This site, on a Thaumarchaeal output domain-containing protein from Hyphomicrobiales, asks an antibody to do two kinds of chemistry at once. Its strands expose valine, alanine and methionine side chains that want to be covered, but acidic and basic residues lie close by, and burying those without a partner is costly.

Target sequence: MQIEADQSVCPECGAARLVFSPVVHHMLCAYVGPQFDFAETPAGLTCPKCRRELRASEAEIVETSARCANCHAEMMVSPPAS

Starting antibody Fv: VH: QVQLKQSDAELVKPGASVKISCKASGYTFRFSFIHWVKQKPEQGLDWIGYITSSSGTTKYNEKFKDKVTLTADKSSSTASMHLNSLTSEDSAVYFCKRWYRFTDYWGQGTTLTVSS VL: DILMTQSHKFMSTSVGDRVSITCKASQDVGRTVAWYQQKPGRSPKVLIYSANIRNTGVPDRFTGSGSGTDFTLTISNVQSEDLTDYFCQQSYSLPSTFGVGTKLELK

Numbering runs sequentially along each chain, and antibody residues are marked heavy-chain or light-chain. Every structure and binding outcome here is a computer prediction, with nothing measured. Each variant is compared with the reference, the best design up to that point.

## Variant 1: heavy-chain 99

Glutamate in place of heavy-chain Trp99 gives a large predicted gain. The tryptophan in CDR-H3 lay against the target's Tyr31 and Lys49, whereas the glutamate only grazes Ala30 and Lys49. The antibody shifts, giving up some light-chain contacts with Lys49 and bringing heavy-chain Phe31 onto the target's Val23, Ser65 and Met76. An acid suits the neighbourhood of a lysine, but this pose shows no salt bridge, so the benefit may come partly from the repositioning. This becomes the reference.

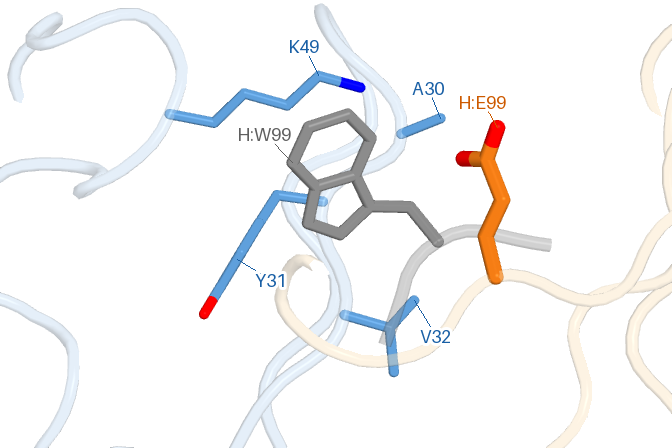
Glutamate in place of heavy-chain Trp99, with the old side chain gray, the new one orange, and target Ala30, Tyr31, Val32 and Lys49 blue. Dashes in these pictures mark polar contacts in a single prediction; some don't hold up in repeat predictions, and the text doesn't count them.

## Variant 2: heavy-chain 31, light-chain 31 and 93

With proline in place of heavy-chain Phe31, threonine in place of light-chain Arg31 and isoleucine in place of light-chain Ser93, predicted binding is essentially unchanged. Proline gives up the ring's broad contact with the target around Val23 and Met76, while threonine removes a positive charge near the target's Arg51. These effects may cancel, or both may be small. The reference stays.

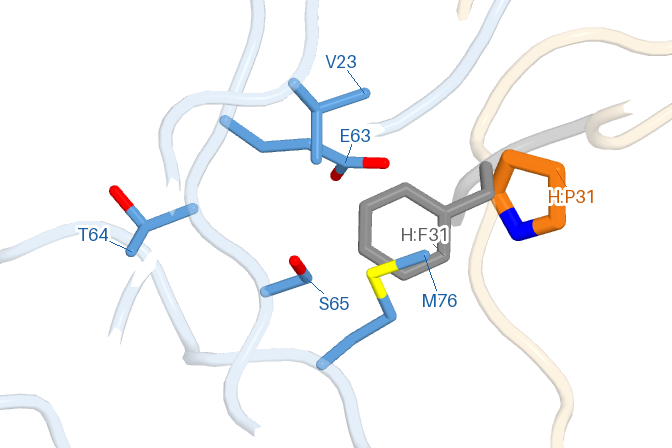
Proline in place of heavy-chain Phe31, near target Val23, Glu63, Ser65 and Met76.

## Variant 3: heavy-chain 30 and 31, light-chain 32

Tyrosine in place of heavy-chain Arg30, methionine in place of heavy-chain Phe31 and asparagine in place of light-chain Thr32 are predicted to impair binding severely. The arginine's salt bridge to the target's Glu63 disappears, and methionine finds no steady contact. Asparagine hydrogen-bonds to the target backbone at Cys50, where threonine used Lys49. With both chains disturbed, no single substitution can be blamed.

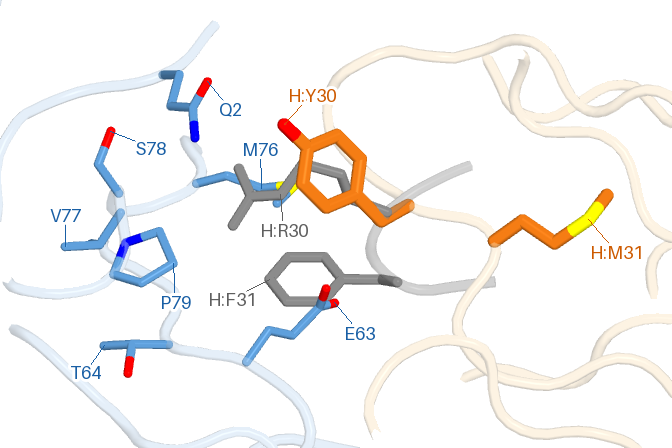
Tyrosine and methionine in place of heavy-chain Arg30 and Phe31, near target Glu63, Met76 and Pro79.

## Variant 4: light-chain 32

For tyrosine in place of light-chain Thr32, predicted binding is much weaker. Threonine fitted against the target's Lys49 and Cys50 and hydrogen-bonded to the backbone there. Tyrosine lies on the target's Arg52 instead, and the pose shifts, breaking the salt bridge of heavy-chain Arg30. The ring is probably too large for this spot.

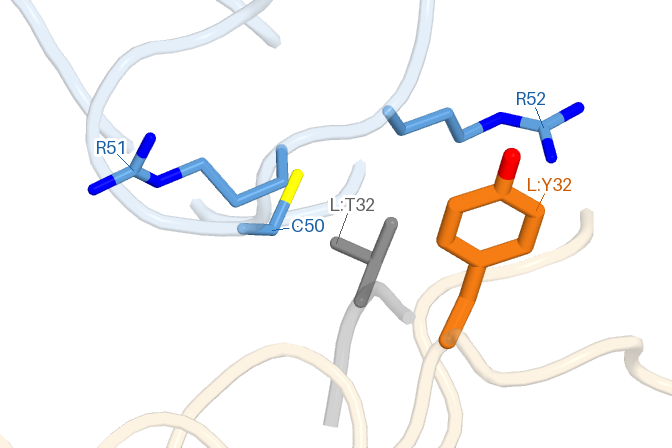
Tyrosine in place of light-chain Thr32, near target Cys50, Arg51 and Arg52, with the old binder laid onto the new pose.

## Variant 5: heavy-chain 27, 33 and 102

Valine in place of heavy-chain Tyr27, aspartate in place of heavy-chain Phe33 and tyrosine in place of heavy-chain Phe102 have a neutral predicted effect. Aspartate loses the ring's contact with the target's Val62 but hydrogen-bonds to His25, which suggests that position 33 need not be aromatic. The new tyrosine still covers the target's Tyr31 and Pro48, and position 27 has no steady contact either way. None is kept.

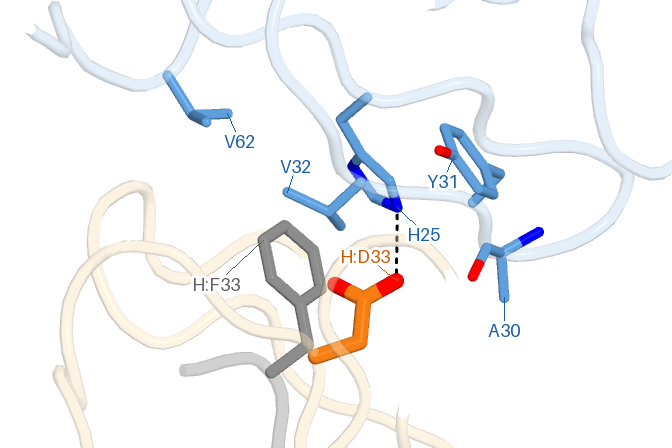
Aspartate in place of heavy-chain Phe33, near target His25, Val32 and Val62.

## Variant 6: light-chain 93

On its own, isoleucine in place of light-chain Ser93 leaves predicted binding about the same. Either side chain merely brushes the target's Leu28 and Arg52, so the extra hydrophobic surface presumably has little to bury against.

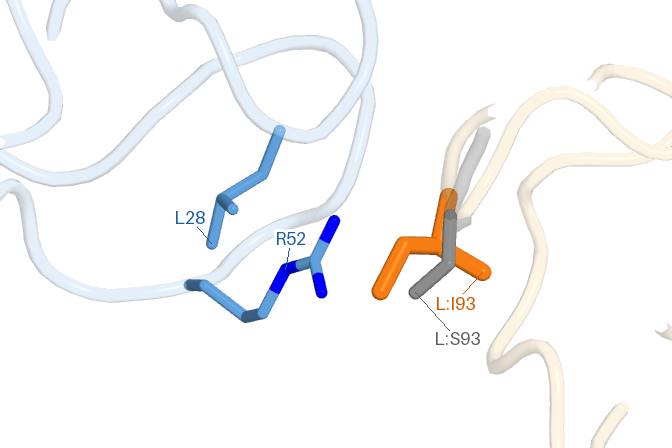
Isoleucine in place of light-chain Ser93, near target Leu28 and Arg52.

## Variant 7: heavy-chain 31 and 50, light-chain 94

Isoleucine in place of heavy-chain Phe31, serine in place of heavy-chain Tyr50 and isoleucine in place of light-chain Leu94 bring a predicted loss. Position 31 covers less of the target, and serine cannot reproduce the tyrosine's hydrogen bond to the target's His25 or its contact with Ala30. Position 94 also leaves Ala30 and loses its backbone hydrogen bond to the target's Leu28. Thinner coverage of this patch is a plausible cause.

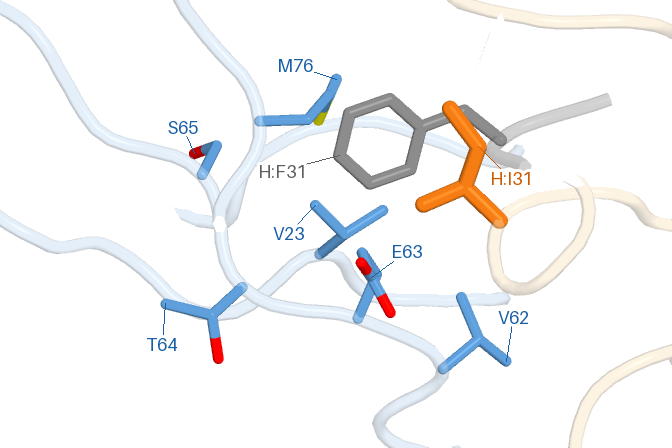
Isoleucine in place of heavy-chain Phe31, near target Val23, Glu63 and Met76.

## Variant 8: heavy-chain 30, 33 and 100

When histidine stands in place of heavy-chain Arg30, tryptophan in place of heavy-chain Phe33 and alanine in place of heavy-chain Tyr100, the predicted effect is strongly negative. The old residues supplied the salt bridge to the target's Glu63 and much of the cover over its Val32. The complex has no reliable predicted arrangement, so there are no new contacts to interpret.

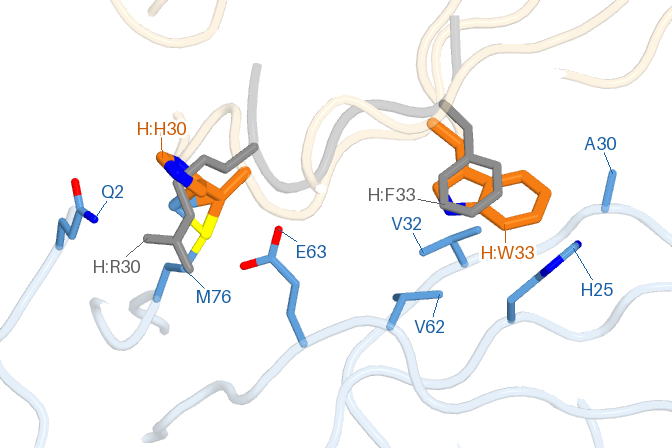
Tryptophan and histidine in place of heavy-chain Phe33 and Arg30, with target His25, Val32, Glu63 and Met76.

## Variant 9: heavy-chain 99

Glycine in place of heavy-chain Glu99 causes a large predicted loss. The light contact with the target's Lys49 goes, and heavy-chain Phe31 slips off the target's Val23 and Ser65. Removing tryptophan's bulk therefore seems insufficient to explain the first variant. Glutamate may contribute through its charge, or glycine may leave the loop too flexible.

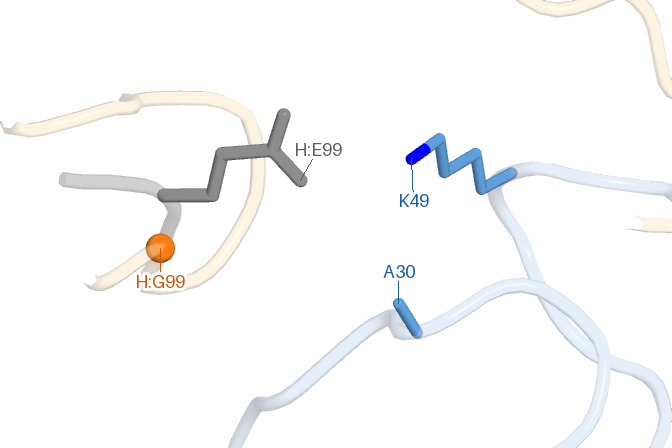
Glycine in place of heavy-chain Glu99, near target Ala30 and Lys49.

## Variant 10: heavy-chain 33 and 54, light-chain 32

Leucine in place of heavy-chain Phe33, leucine in place of heavy-chain Ser54 and valine in place of light-chain Thr32 produce no clear predicted change. Leucine at 33 trades the target's His25 and Val62 for Ala30 while staying on Val32, and position 54 remains against the target's Glu63. Valine, shaped like threonine, keeps to the target's Lys49 and Cys50 without the hydrogen bond, hinting that size matters most there. The reference stands.

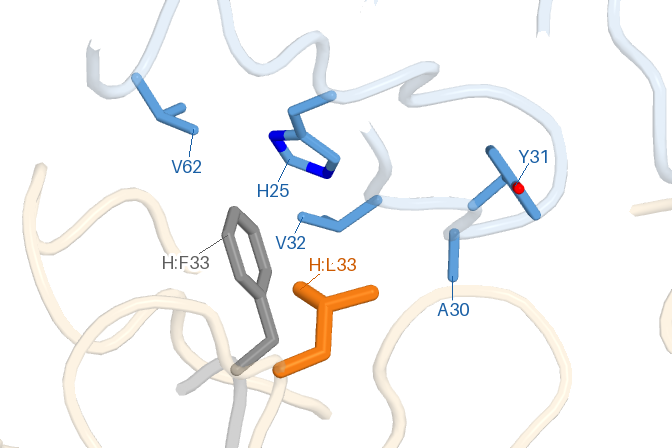
Leucine in place of heavy-chain Phe33, near target His25, Ala30, Val32 and Val62.

## Variant 11: heavy-chain 33 and 52, light-chain 94

With leucine in place of heavy-chain Phe33, leucine in place of heavy-chain Thr52 and methionine in place of light-chain Leu94, predicted binding holds level. Leucine at 52 picks up the target's His25 and Val62, which position 33 vacates. Methionine keeps the backbone hydrogen bond to the target's Leu28 and extends to Cys29. The added contact brings no evident advantage, and the set is dropped.

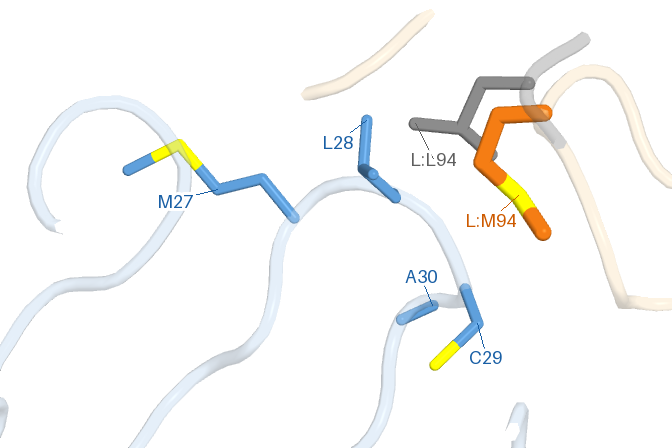
Methionine in place of light-chain Leu94, near target Leu28, Cys29 and Ala30.

## Variant 12: heavy-chain 52

Leucine in place of heavy-chain Thr52, taken alone, is predicted to make little difference. It reaches the target's Val62, where threonine had no steady contact, but heavy-chain Phe31 leaves the target's Val23. One hydrophobic contact may simply replace another.

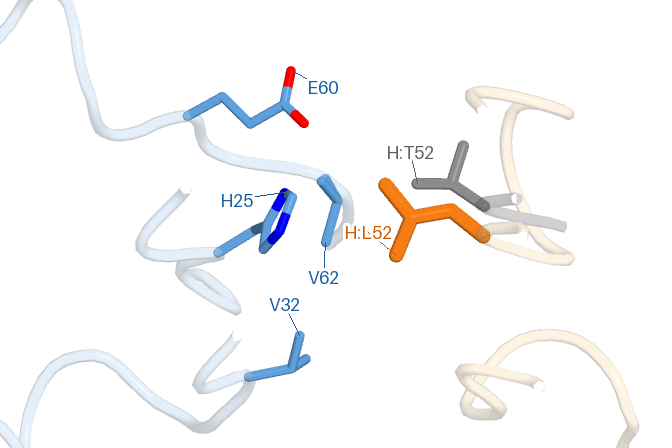
Leucine in place of heavy-chain Thr52, near target His25, Val32, Glu60 and Val62.

## Variant 13: heavy-chain 31

The predicted effect of leucine in place of heavy-chain Phe31 is negligible. Leucine retains the target's Val23, Glu63 and Met76 while losing Thr64 and Ser65. Neither the ring nor its extra reach appears necessary.

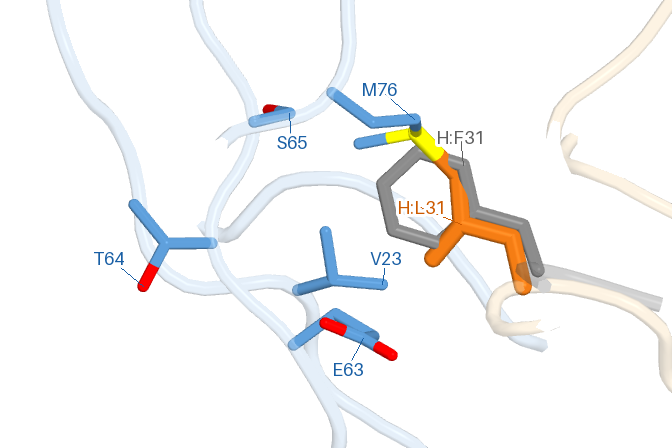
Leucine in place of heavy-chain Phe31, near target Val23, Glu63, Thr64, Ser65 and Met76.

## Variant 14: heavy-chain 101, light-chain 91 and 94

Tyrosine in place of heavy-chain Arg101, glycine in place of light-chain Ser91 and alanine in place of light-chain Leu94 make predicted binding far weaker. The arginine formed salt bridges with the target's Asp37 and Glu74, the serine hydrogen-bonded to Lys49, and the leucine covered Ala30. No dependable pose emerges. Losing the charge pairing is an obvious suspect, though it is not tested alone.

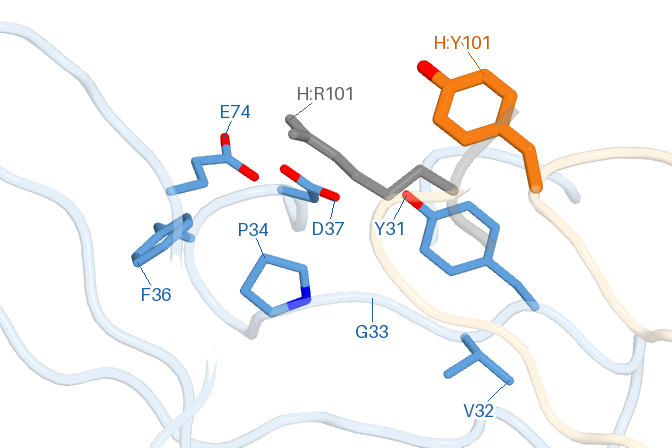
Tyrosine in place of heavy-chain Arg101, with target Val32, Pro34, Asp37 and Glu74.

## Variant 15: heavy-chain 33, light-chain 32 and 94

Leucine in place of heavy-chain Phe33, valine in place of light-chain Thr32 and methionine in place of light-chain Leu94 are together predicted to improve binding. Leucine sits on the target's Ala30 and Val32, valine on Lys49 and Cys50, and methionine on Cys29 and Ala30. Heavy-chain Ser54 also gains hydrogen bonds to the target's Glu63 and the backbone of Val62.

Each substitution appeared in variant 10 or 11 without benefit, alongside a leucine at heavy-chain 54 or 52. The gain may need all three, or small polar residues in CDR-H2. The whole set is carried forward as the new reference.

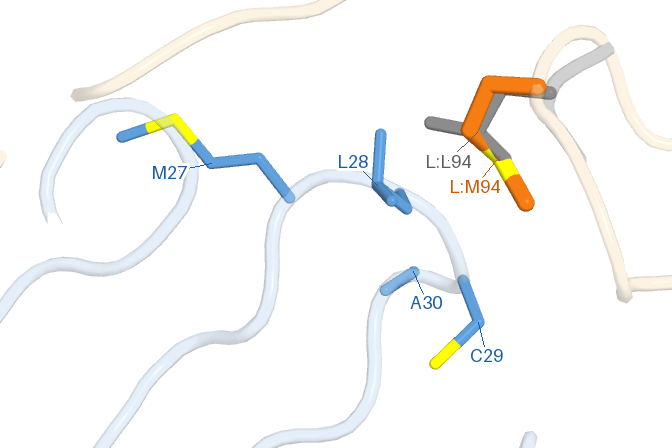
Methionine in place of light-chain Leu94, beside target Met27, Leu28, Cys29 and Ala30.

## Variant 16: heavy-chain 28

Asparagine in place of heavy-chain Thr28 leaves predicted binding much as it was. It lies more firmly against the target's Met76, but a polar amide probably earns little from a methionine surface. Threonine stays.

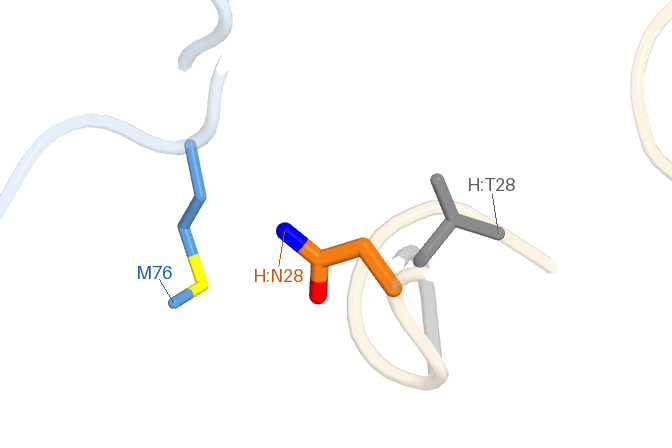
Asparagine in place of heavy-chain Thr28, near target Met76.

## Variant 17: heavy-chain 31, 33 and 99

Arginine in place of heavy-chain Phe31, phenylalanine in place of heavy-chain Leu33 and tryptophan in place of heavy-chain Glu99 result in a large predicted loss. Arginine abandons the target's Val23 and Met76 for Pro79, and phenylalanine moves from Ala30 to Val62. Tryptophan regains the target's Tyr31 but forfeits the salt bridge that glutamate makes to Lys49 in this reference. Heavy-chain Arg30 also loses its salt bridge. The result agrees with a preference for glutamate at 99, without isolating it.

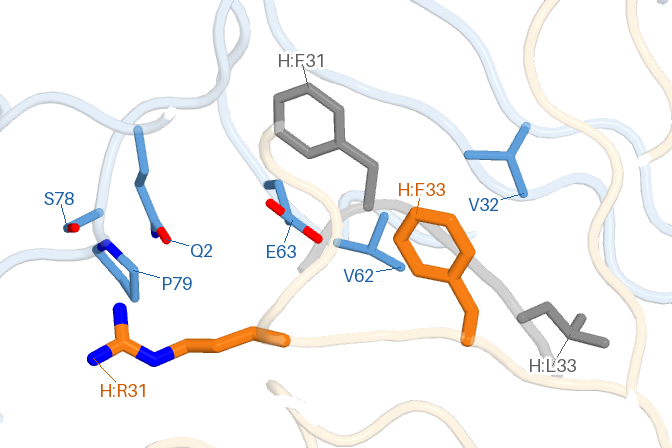
Arginine and phenylalanine in place of heavy-chain Phe31 and Leu33, near target Val32, Val62 and Pro79, with the old binder laid onto the new pose.

## Variant 18: heavy-chain 28, 31 and 53

For asparagine in place of heavy-chain Thr28, proline in place of heavy-chain Phe31 and proline in place of heavy-chain Ser53, predicted binding scarcely moves. Proline at 31 keeps only the target's Met76, and the other two make no steady contact. The contacts do not explain why losing so much of the ring's footprint costs so little.

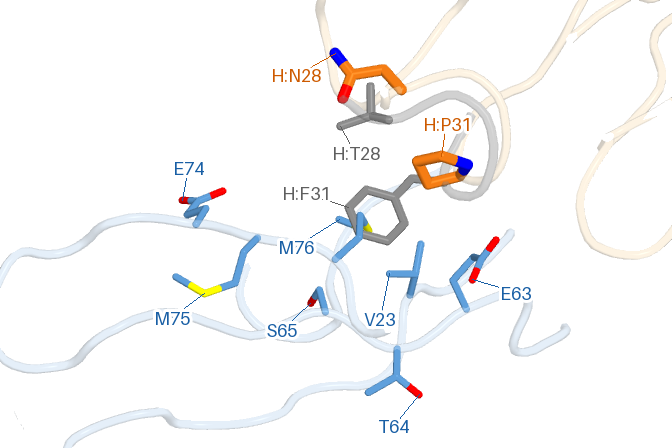
Proline and asparagine in place of heavy-chain Phe31 and Thr28, near target Val23, Glu63 and Met76.

## What the target wants

The best design is variant 15, carrying heavy-chain Leu33 and Glu99 with light-chain Val32 and Met94. Its predicted binding is much stronger than that of the start, although the modelled interface is only moderately confident.

Final design: VH: QVQLKQSDAELVKPGASVKISCKASGYTFRFSLIHWVKQKPEQGLDWIGYITSSSGTTKYNEKFKDKVTLTADKSSSTASMHLNSLTSEDSAVYFCKREYRFTDYWGQGTTLTVSS VL: DILMTQSHKFMSTSVGDRVSITCKASQDVGRVVAWYQQKPGRSPKVLIYSANIRNTGVPDRFTGSGSGTDFTLTISNVQSEDLTDYFCQQSYSMPSTFGVGTKLELK

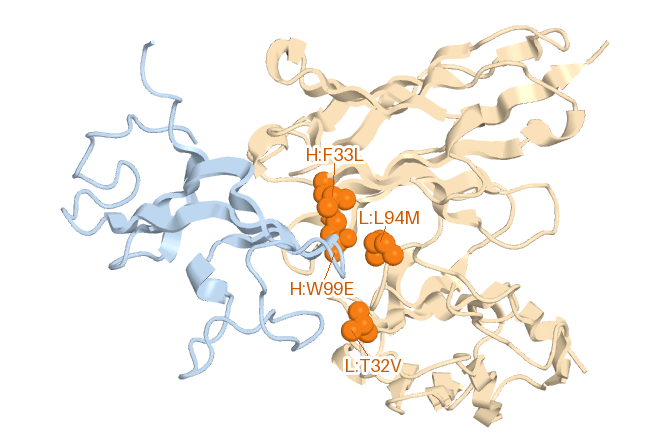
The final complex, with the target pale blue, the binder pale orange and side chains that differ from the start as orange spheres.

The predictions favor charges matched to the rim of the site. The clearest case is glutamate at heavy-chain 99, near the target's Lys49. Heavy-chain Arg101 pairs with the target's Asp37 and Glu74, and heavy-chain Arg30 with Glu63. Both look worth keeping, though they were replaced only in combinations.

Over the target's stretch from Cys29 to Val32, the favored design places aliphatic side chains at heavy-chain 33 and light-chain 94, flanked by heavy-chain Tyr50 and Tyr100. Light-chain 32 suits a compact, branched residue against the target's Lys49 and Cys50, and heavy-chain Ser54 offers hydrogen bonds around Glu63. Heavy-chain 31 accepts leucine and apparently proline, despite the phenylalanine's broad footprint.

The substitutions to avoid, on these predictions, are tryptophan or glycine at heavy-chain 99 and tyrosine at light-chain 32. Extra hydrophobic bulk at heavy-chain 52 or light-chain 93 brings no predicted benefit.